The binder covers a patch of β-strands and adjoining loops on a thioesterase domain-containing protein. The strands present aliphatic and aromatic side chains among polar ones, while the loops carry both acidic and basic groups. The binder is an 89-residue minibinder.

Target sequence: MSTSSFEQLILQCRQNSDFAPLLESIPYARLIGMRCLQLGEDVIFHLPAARDNIGNPTLPALHGGVIAGFMEHAAMLHLLMFMDMPHLPKIIDFSIDYLRAGHFRDTYAQCQVWRQGRRVTNVAISAWQTTRGEPIATARAHFKVDGA

Starting binder sequence: HRDRVHIRIRRIYDGDPDDVQDFYIQLSLRDVNRLSGDDGDDDEPLLRRIAAHFRRIFGDEGATEEIDGNVMILDIPAKNVTVRIERRR

Co-folded model of the target and the binder:
């Protein structure tokens, strides 16, 4: 069995049904206050409304960079939770479409892994504040997953 | 035969009961079975286990739990969050 620190942490999180320690181990996820709402097989990532994440105080609106960072980290965490990797996936590219302004509200994201090659995985991410059918942003990311 | 759990997470903004944001989670039969374990048909242990999960996520300062039959209301006033957990059969 691989003895990587992330694999051991993931196994503990699965055993305890609690992925908060995994998120706390990732500095950016901790910085923006990112949470995971896993109760069943569906994983929903949660970005709480926090004033440090506001880009436009007159709306107010979230920083576009925070929305992008949230979605990128949701994709990476999703891979760590489901794909049994020995170390962090390395991002190759990330492309985002901003569809609506992100207001000062909690933001949720869900990921879908598309078909993957042996070295690269494609993840689709959707983020929303009101309903999944009305996302504020959608994104795609490719990750290098072969570590060696 | 459609044993499900419906969860509503409500955030209230600026102390305004009309300025709320709701997020809904629905757990499938498979999820309910995994979370119930050996508790069988009793609603209360399942509802309290789900509430404990949200107390870990949101924090539990000042949190209260009120159960009425198949419904749990978890209130976390320090975070302006109320979670409604309902088991349907």
């Amino acid at each position: 069995m691989s003895t990587s620190s992330f694999e051991q942490l993931i196994l503990q999180c699965r055993q305890n049904s609690d992925f908060a320690p995994l998120l706390e181990s990732i500095p950016y996820a901790r910085l923006i206050g990112m949470r995971c709402l896993q109760l069943g097989e569906d994983v929903i990532f949660h970005l709480p409304a926090a004033r440090d994440n506001i880009g436009n105080p007159t709306l107010p609106a979230l920083h576009g960079g925070v929305i992008a960072g949230f979605m990128e980290h949701a994709a990476m965490l999703h891979l760590l939770m489901f794909m049994d990797m020995p170390h962090l996936p390395k991002i190759i590219d990330f492309s985002i479409d901003y569809l609506r302004a992100g207001h000062f509200r909690d933001t949720y994201a869900q990921c879908q892994v598309w078909r993957q090659g042996r070295r690269v995985t494609n993840v689709a991410i959707s983020a929303w504040q009101t309903t999944r059918g009305e996302p504020i942003a959608t994104a795609r990311a490719h990750f290098k997953v072969d570590g060696a | 035969h459609r044993d499900r759990v419906h969860i509503r997470i409500r955030r209230i903004y600026d102390g305004d009961p009309d300025d709320v944001q709701d997020f809904y989670i629905q757990l499938s039969l498979r999820d309910v079975n995994r979370l119930s374990g050996d508790d069988g048909d009793d609603d209360e242990p399942l509802l309290r286990r789900i509430a404990a999960h949200f107390r870990r996520i949101f924090g539990d300062e000042g949190a209260t739990e009120e159960i009425d039959g198949n419904v749990m209301i978890l209130d976390i006033p320090a975070k302006n969050v109320t979670v409604r957990i309902e088991r349907r059969r």

All structures and binding changes here come from a computational model's assessment of each interface, and none is measured. Each mutant is built on the best design so far, called the current lead.

## Mutant 1: Y13W

Y13W enlarges binder Tyr13, a loop residue that lies against target Ala49, Phe104 and Arg105 and hydrogen-bonds to the Asp106 backbone. For this variant, predicted binding deteriorates sharply, and the starting design remains the current lead. The model cannot place the mutant reliably. The indole may be too bulky for the site, and it lacks tyrosine's hydroxyl.

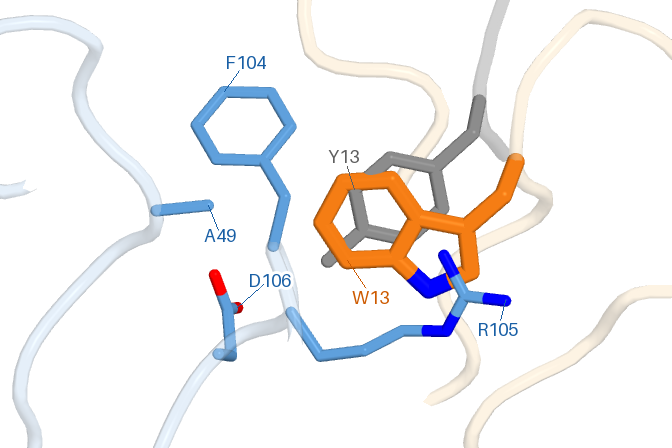
Y13W beside target Ala49, Phe104, Arg105 and Asp106, with the old side chain in gray, the new one in orange and target residues in blue. Here and below, any dashes link polar atoms that lie close in one sampled model; the discussion ignores those that don't recur across predictions.

## Mutant 2: F23T

F23T puts a small polar residue on the binder's second strand, where Phe23 touches target Leu37, Ile44, Tyr108 and Trp128. The edit shifts predicted binding very favorably, and this mutant becomes the current lead.

Thr23 keeps the contact with target Tyr108 and hydrogen-bonds to the Gln129 backbone. The binder also repositions: its Ile9 reaches target Tyr108, its Ile25 meets target Ile44, and its Tyr24 pairs backbone to backbone with target Thr130. Binder Tyr13 leaves target Phe104, while binder Asp31 and Lys79 escape the like charges of target Glu41 and Arg35. The phenyl ring, despite its contacts, probably held the strand away from a better fit.

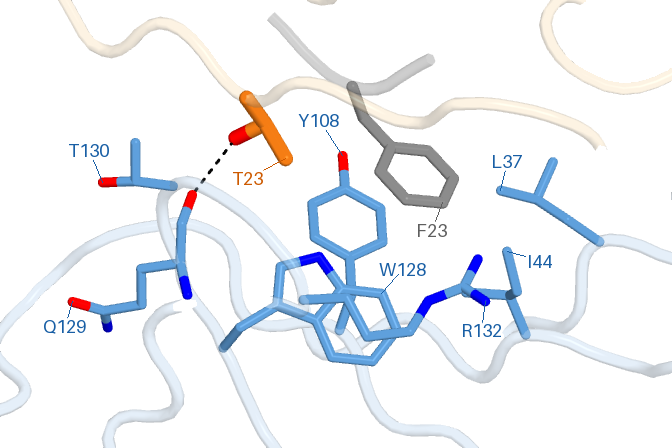
F23T with target Leu37, Ile44, Tyr108, Trp128, Gln129 and Thr130.

## Mutant 3: Q21G

Q21G removes the side chain of binder Gln21, which extends from the second strand along target Arg105 and hydrogen-bonds to the backbones of Asp106 and Gln129. The complex is predicted to be looser than with the current lead, and the edit is dropped. Gly21 only grazes target Arg105. The lost hydrogen bonds are the likely cost, perhaps along with a more flexible strand.

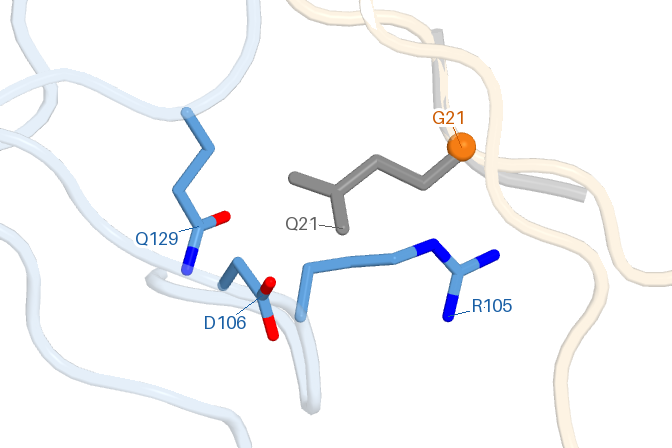
Q21G with target Arg105, Asp106 and Gln129.

## Mutant 4: I9V/Q21E

I9V shortens binder Ile9, which rests on target Tyr108 from the first strand. Q21E puts a charge on binder Gln21, the partner of the target Asp106 and Gln129 backbones. Of the two designs, the better predicted binder is by far the current lead, which stays. The mutant has no dependable modelled arrangement. A carboxylate cannot donate hydrogen bonds as an amide does, but this pair alone cannot assign the loss to either edit.

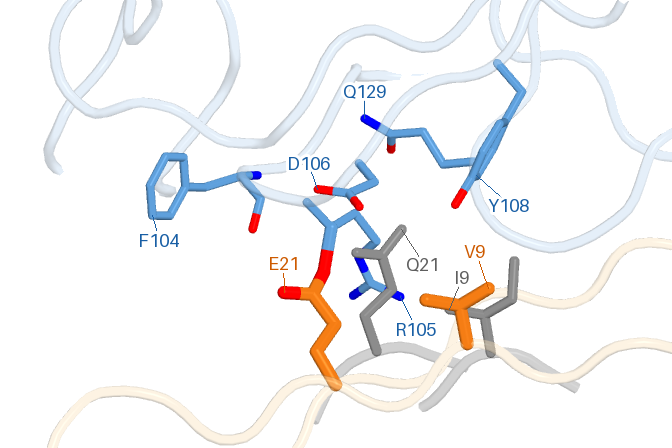
I9V/Q21E with target Phe104, Arg105, Asp106, Tyr108 and Gln129.

## Mutant 5: H53N/I57H

H53N/I57H alters the binder's second helix. His53 touches target Gln38 and Leu39 and hydrogen-bonds to the Gln38 backbone, while binder Ile57 sits against target Arg35, Leu37 and His46. For this variant, predicted binding improves, and both edits enter the current lead.

Asn53 retains the backbone bond but loses the packing, and binder Leu35 leaves target Leu39. Binder His57 keeps isoleucine's contacts and adds hydrogen bonds to target His46, to the Cys36 backbone and, through its own backbone, to Arg35. These bonds plausibly help, although neither edit is tested alone.

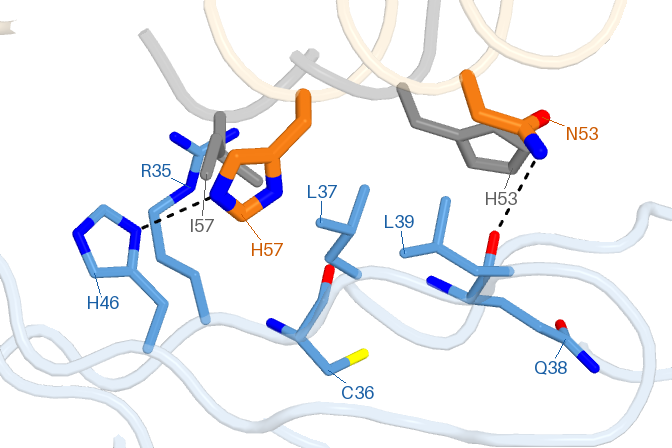
H53N/I57H with target Arg35, Cys36, Leu37, Gln38, Leu39 and His46.

## Mutant 6: N53L

N53L replaces binder Asn53, hydrogen-bonded to the target Gln38 backbone, with a nonpolar residue of similar size. The edit leaves predicted binding about where it was and is not kept. Leu53 makes only glancing contact with target Leu37, Gln38 and Leu39, which suggests that the hydrogen bond contributes little.

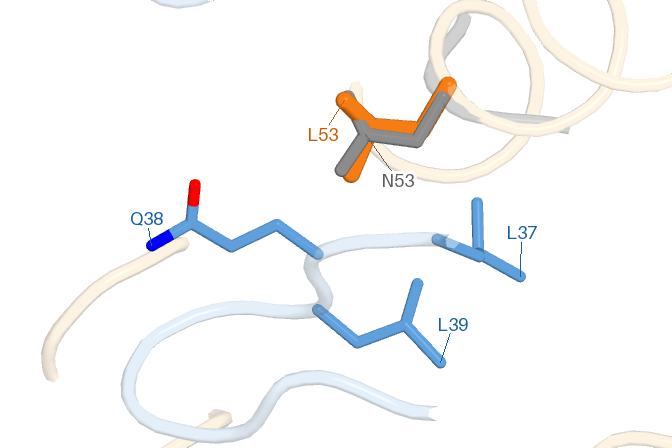
N53L with target Leu37, Gln38 and Leu39.

## Mutant 7: Y13V

Y13V shrinks binder Tyr13, which now touches target Ala49 and Arg105 and bonds to the Asp106 backbone. The modelled complex is looser than with the current lead, so tyrosine stays.

Val13 has no lasting contact with the target. Binder Asp19 also loses its salt bridge to target Arg105, and binder Gln21 loses its bonds to the target backbone. New contacts from binder Asp22 to target Arg105 and from binder His57 to target Cys36 do not compensate. Tyrosine seems to hold its neighbors in position as well as making contacts itself.

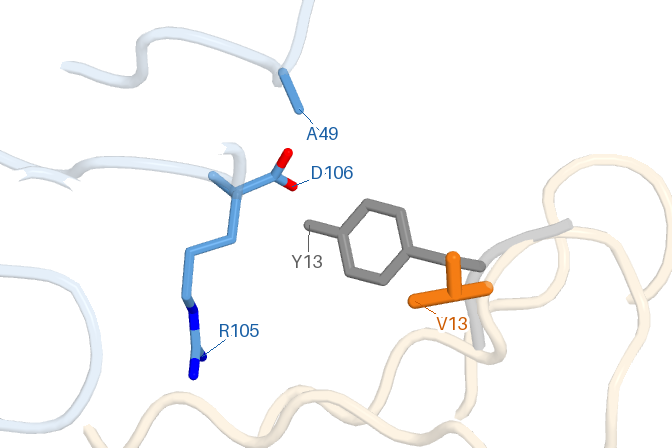
Y13V with target Ala49, Arg105 and Asp106.

## Mutant 8: L35K

L35K adds a positive charge to the binder's first helix, where Leu35 touches target Gly40. Neither design is clearly the better predicted binder, and the current lead stands. Lys35 finds no stable partner. Binder Arg30 loses its salt bridge to target Glu41, and binder Asp31 trades its bonds to the target Glu41 and Asp42 backbones for a backbone-to-backbone bond with Glu41. The leucine contact appears dispensable.

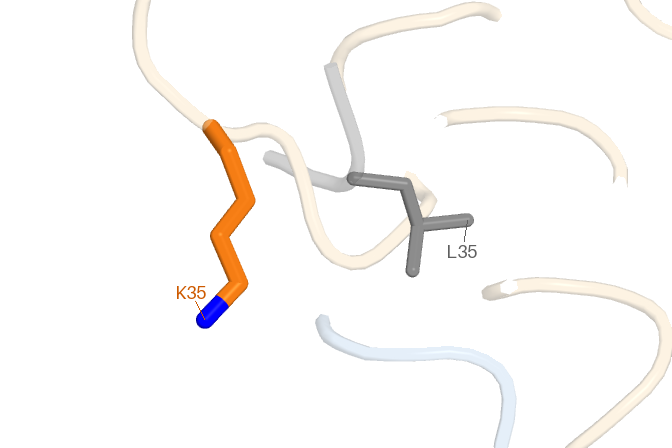
L35K, with the old binder laid onto the new pose and no target residue near enough to draw.

## Mutant 9: Y24F

Y24F removes the hydroxyl from binder Tyr24, a second-strand residue that leans on target Thr130 and pairs with its backbone. For this variant, predicted binding persists essentially unchanged, and the edit is set aside. Phe24 preserves both interactions, as might be expected when neither needs the hydroxyl.

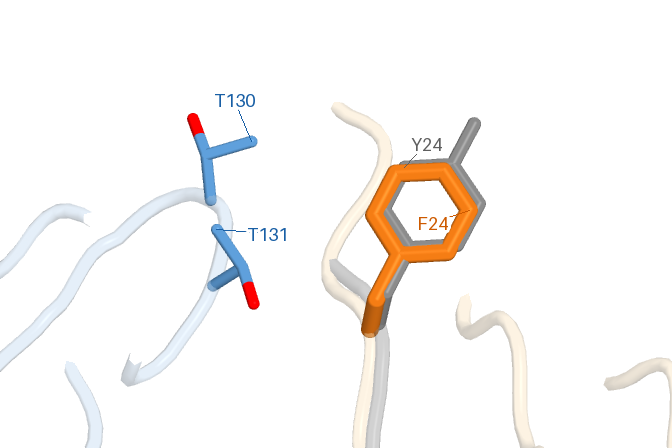
Y24F with target Thr130 and Thr131.

## Mutant 10: Y13R/D19T

Y13R/D19T changes two binder loop residues. Tyr13 contacts target Ala49, Arg105 and the Asp106 backbone, and binder Asp19 forms a salt bridge with target Arg105. Placed in the current lead, the pair shifts predicted binding unfavorably and is dropped. Arg13 merely brushes target Ala49, and Thr19 makes no consistent contact. Adding a positive charge and removing a negative one near target Arg105 may compound the loss of the ring, though the effects are not separated.

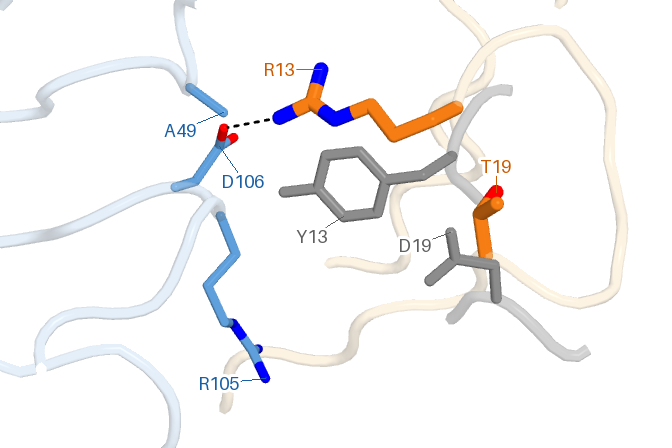
Y13R/D19T with target Ala49, Arg105 and Asp106.

## Mutant 11: Q21E

Q21E, now alone, turns the amide of binder Gln21 into a carboxylate. The glutamine lies against target Arg105 and Asp106 and bonds to the Asp106 and Gln129 backbones. The complex is predicted to be much looser than with the current lead, so glutamine stays.

Glu21 gains a salt bridge to target Arg105 but loses the backbone bonds. Elsewhere, target Asp42 gains a bridge to binder Arg30 and loses packing with binder Asp31. The site probably needs a donor for backbone carbonyls, and an ion pair is a poor substitute. This edit could by itself account for the I9V/Q21E result.

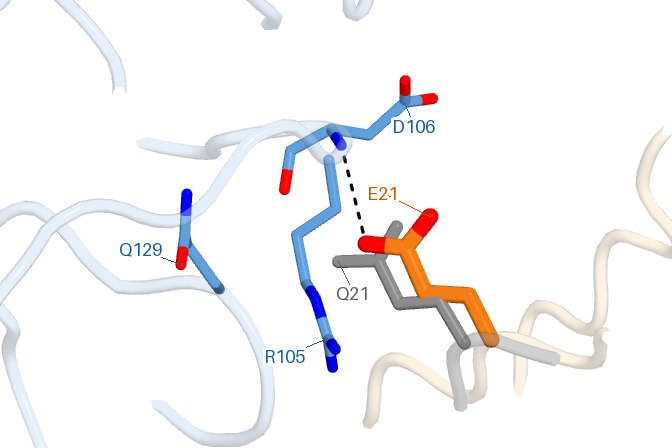
Q21E with target Arg105, Asp106 and Gln129.

## Mutant 12: R30K

R30K keeps the charge of binder Arg30, which forms a salt bridge from the first helix to target Glu41. Between mutant and current lead, the prediction favors neither, and arginine is retained. Lys30 hardly reaches Glu41, and binder Arg34 loses its own bridge to that target residue. These ion pairs seem to add little, perhaps because water competes for them.

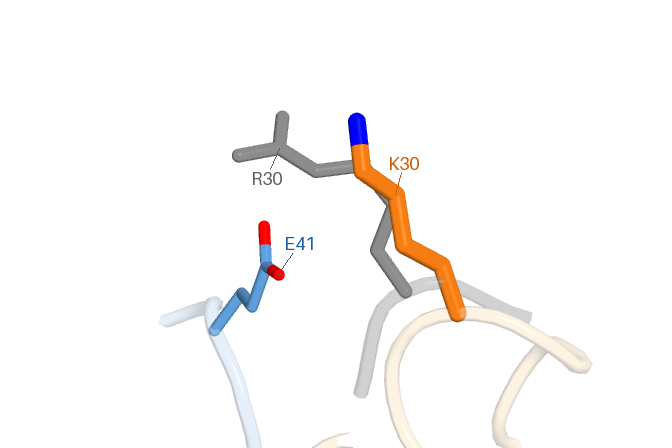
R30K with target Glu41.

## Mutant 13: Q21E/H57F

Q21E again replaces the binder amide that bonds to target Asp106 and Gln129. H57F puts a nonpolar ring in place of binder His57, which touches target Leu37 and hydrogen-bonds with Arg35, Cys36 and His46. For this variant, predicted binding deteriorates greatly, and neither edit is kept. No trustworthy placement emerges. Since Q21E is very costly alone, the result says little about phenylalanine at position 57.

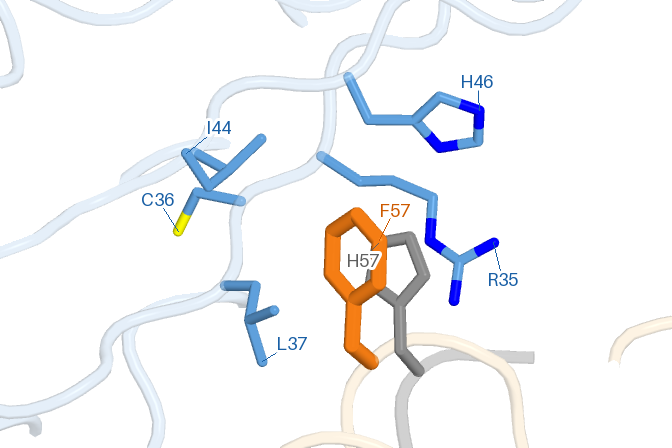
H57F with target Arg35, Cys36, Leu37, Ile44 and His46.

## Mutant 14: D19Q/R30H

D19Q/R30H replaces binder Asp19 and Arg30, which form salt bridges with target Arg105 and Glu41, respectively. Together the edits leave predicted binding roughly where it was, and the current lead stays. Gln19 only skims target Arg105, and His30 has no regular partner. Binder Asp31 and Arg34 also lose contacts with the target Asp42 backbone and Gly40. Both bridges look optional, which points to the tyrosine replacement as the likelier cost in Y13R/D19T.

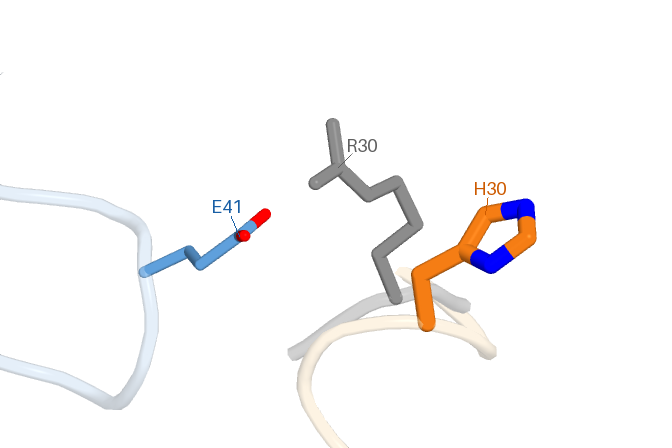
R30H with target Glu41.

## Mutant 15: F54R

F54R puts a charged side chain on the binder's second helix, where Phe54 covers target Leu37 and Leu39. The complex is expected to be far looser than with the current lead, and the edit is dropped. The model settles on no reliable docking, so new contacts cannot be read. Arginine probably sacrifices hydrophobic packing and brings a charge against leucines that cannot stabilize it.

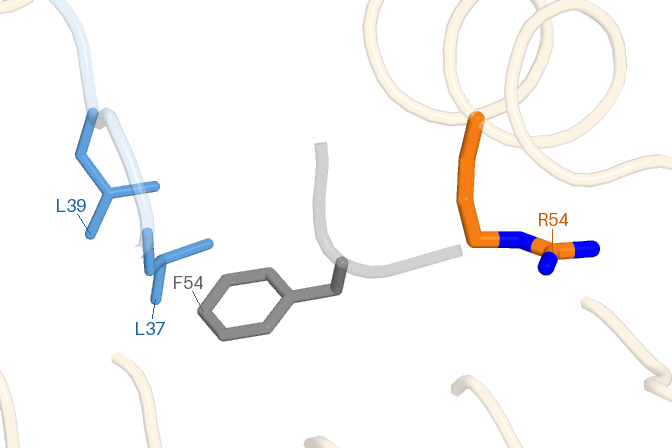
F54R, laid onto the earlier design's pose, with target Leu37 and Leu39.

## Mutant 16: D31S

D31S makes binder Asp31, in the first helix, smaller and neutral. The aspartate bonds to the backbones of target Glu41 and Asp42 and sits against the like-charged Asp42 side chain. Of the two designs, the better predicted binder is the mutant, which becomes the current lead.

Ser31 hydrogen-bonds to the backbones of target Leu39, Glu41 and Asp42 and to the Asp42 side chain, and it nestles against Gly40. Binder Ser28 now bonds to target Asp42, and the binder Tyr24 backbone to target Trp128, while binder Asn53 loses its bond to target Gln38. The hydroxyl likely fits this acidic turn more closely because it can donate a hydrogen bond and is not repelled.

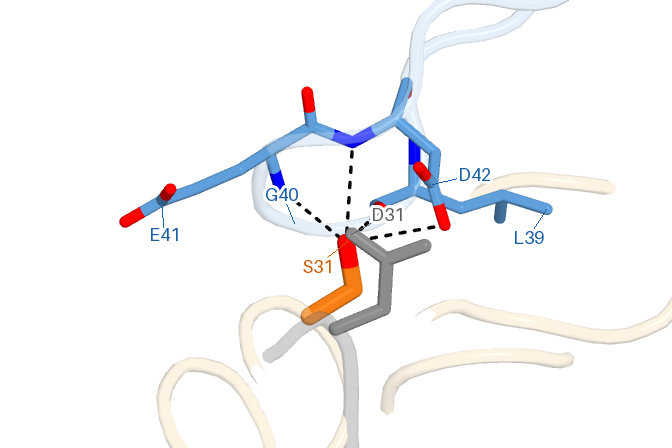
D31S with target Leu39, Gly40, Glu41 and Asp42.

## Mutant 17: I50M

I50M lengthens binder Ile50, a second-helix residue in faint contact with target Leu39. For this variant, predicted binding holds about level, and isoleucine stays. Met50 is just as marginal. Binder Asn53 regains its bond to target Gln38, while binder Tyr24 loses its bond to target Trp128. Position 50 appears too peripheral for the extra reach to matter.

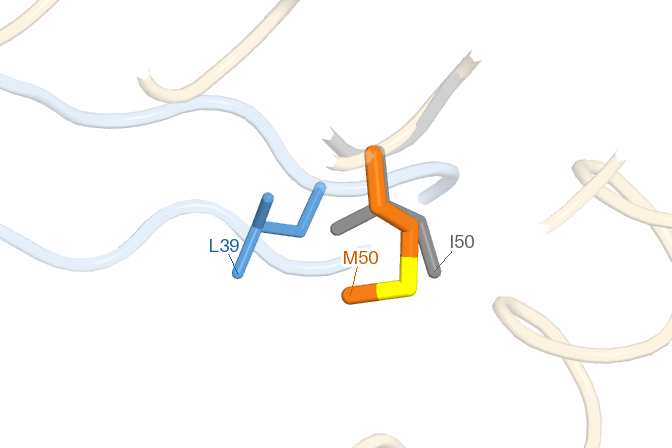
I50M with target Leu39.

## Mutant 18: Q21H

Q21H substitutes an imidazole for the amide of binder Gln21, which touches target Arg105 and Asp106 and bonds to the Asp106 and Gln129 backbones. The edit leaves predicted binding much as it was and is not carried forward. His21 keeps the target Arg105 contact and Gln129 bond, and exchanges Asp106 for a bond to Thr130. Binder Tyr13 gains contacts with target Ala49 and Asp106, and binder Asp14 bridges to target Arg51. Histidine is probably tolerated because its side chain can donate a hydrogen bond, which neither glycine nor glutamate offers.

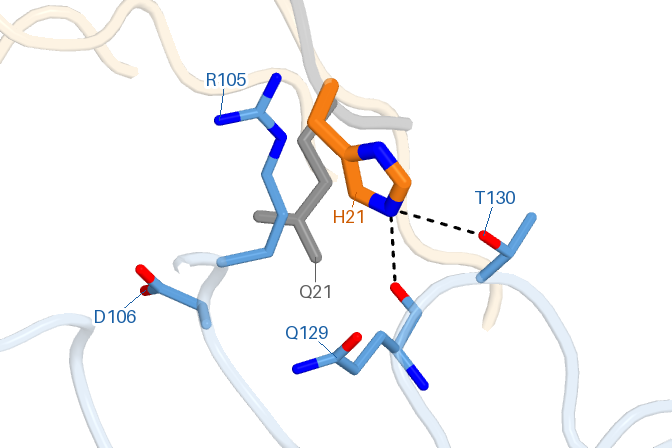
Q21H with target Arg105, Asp106, Gln129 and Thr130.

## The resulting design

The best design overall is mutant 16, which carries F23T/D31S/H53N/I57H. It is predicted to bind far better than the start, with a confidently modelled interface.

Final binder sequence: HRDRVHIRIRRIYDGDPDDVQDTYIQLSLRSVNRLSGDDGDDDEPLLRRIAANFRRHFGDEGATEEIDGNVMILDIPAKNVTVRIERRR

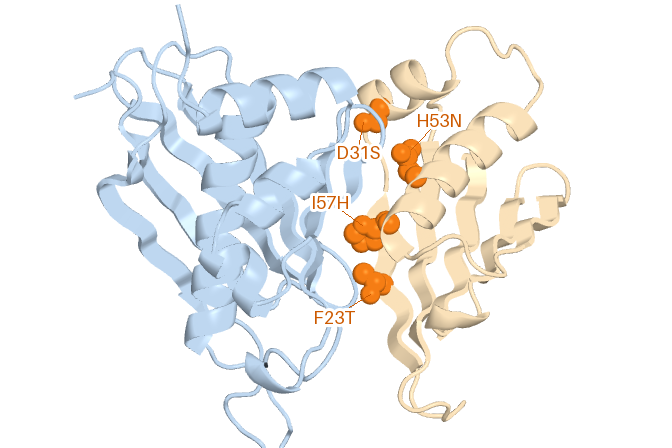
The whole final complex, with the target in pale blue, the binder in pale orange and side chains that differ from the start as orange spheres.

## What this target wants

The predictions favor a binder that hydrogen-bonds to the target's backbone on either side of a hydrophobic contact. On the binder's second strand, that means a small threonine at 23 and a neutral donor, glutamine or histidine, at 21, both reaching target Gln129. Tyrosine is preferred at binder position 13, beside target Arg105 and Asp106, and a small hydroxyl at 31 suits the target's acidic turn around Asp42. On the second helix, binder Phe54 covers target Leu37 and Leu39, while binder His57, favored together with Asn53, combines packing with hydrogen bonds.

Binder positions 19, 24, 30, 35, 50 and 53 each accept a substitution with little predicted change, and the salt bridges from 19 and 30 appear expendable. The predictions argue against a bulky ring at 23, an acid at 21 or 31, glycine at 21, arginine at 54, and tryptophan, valine or probably arginine at 13.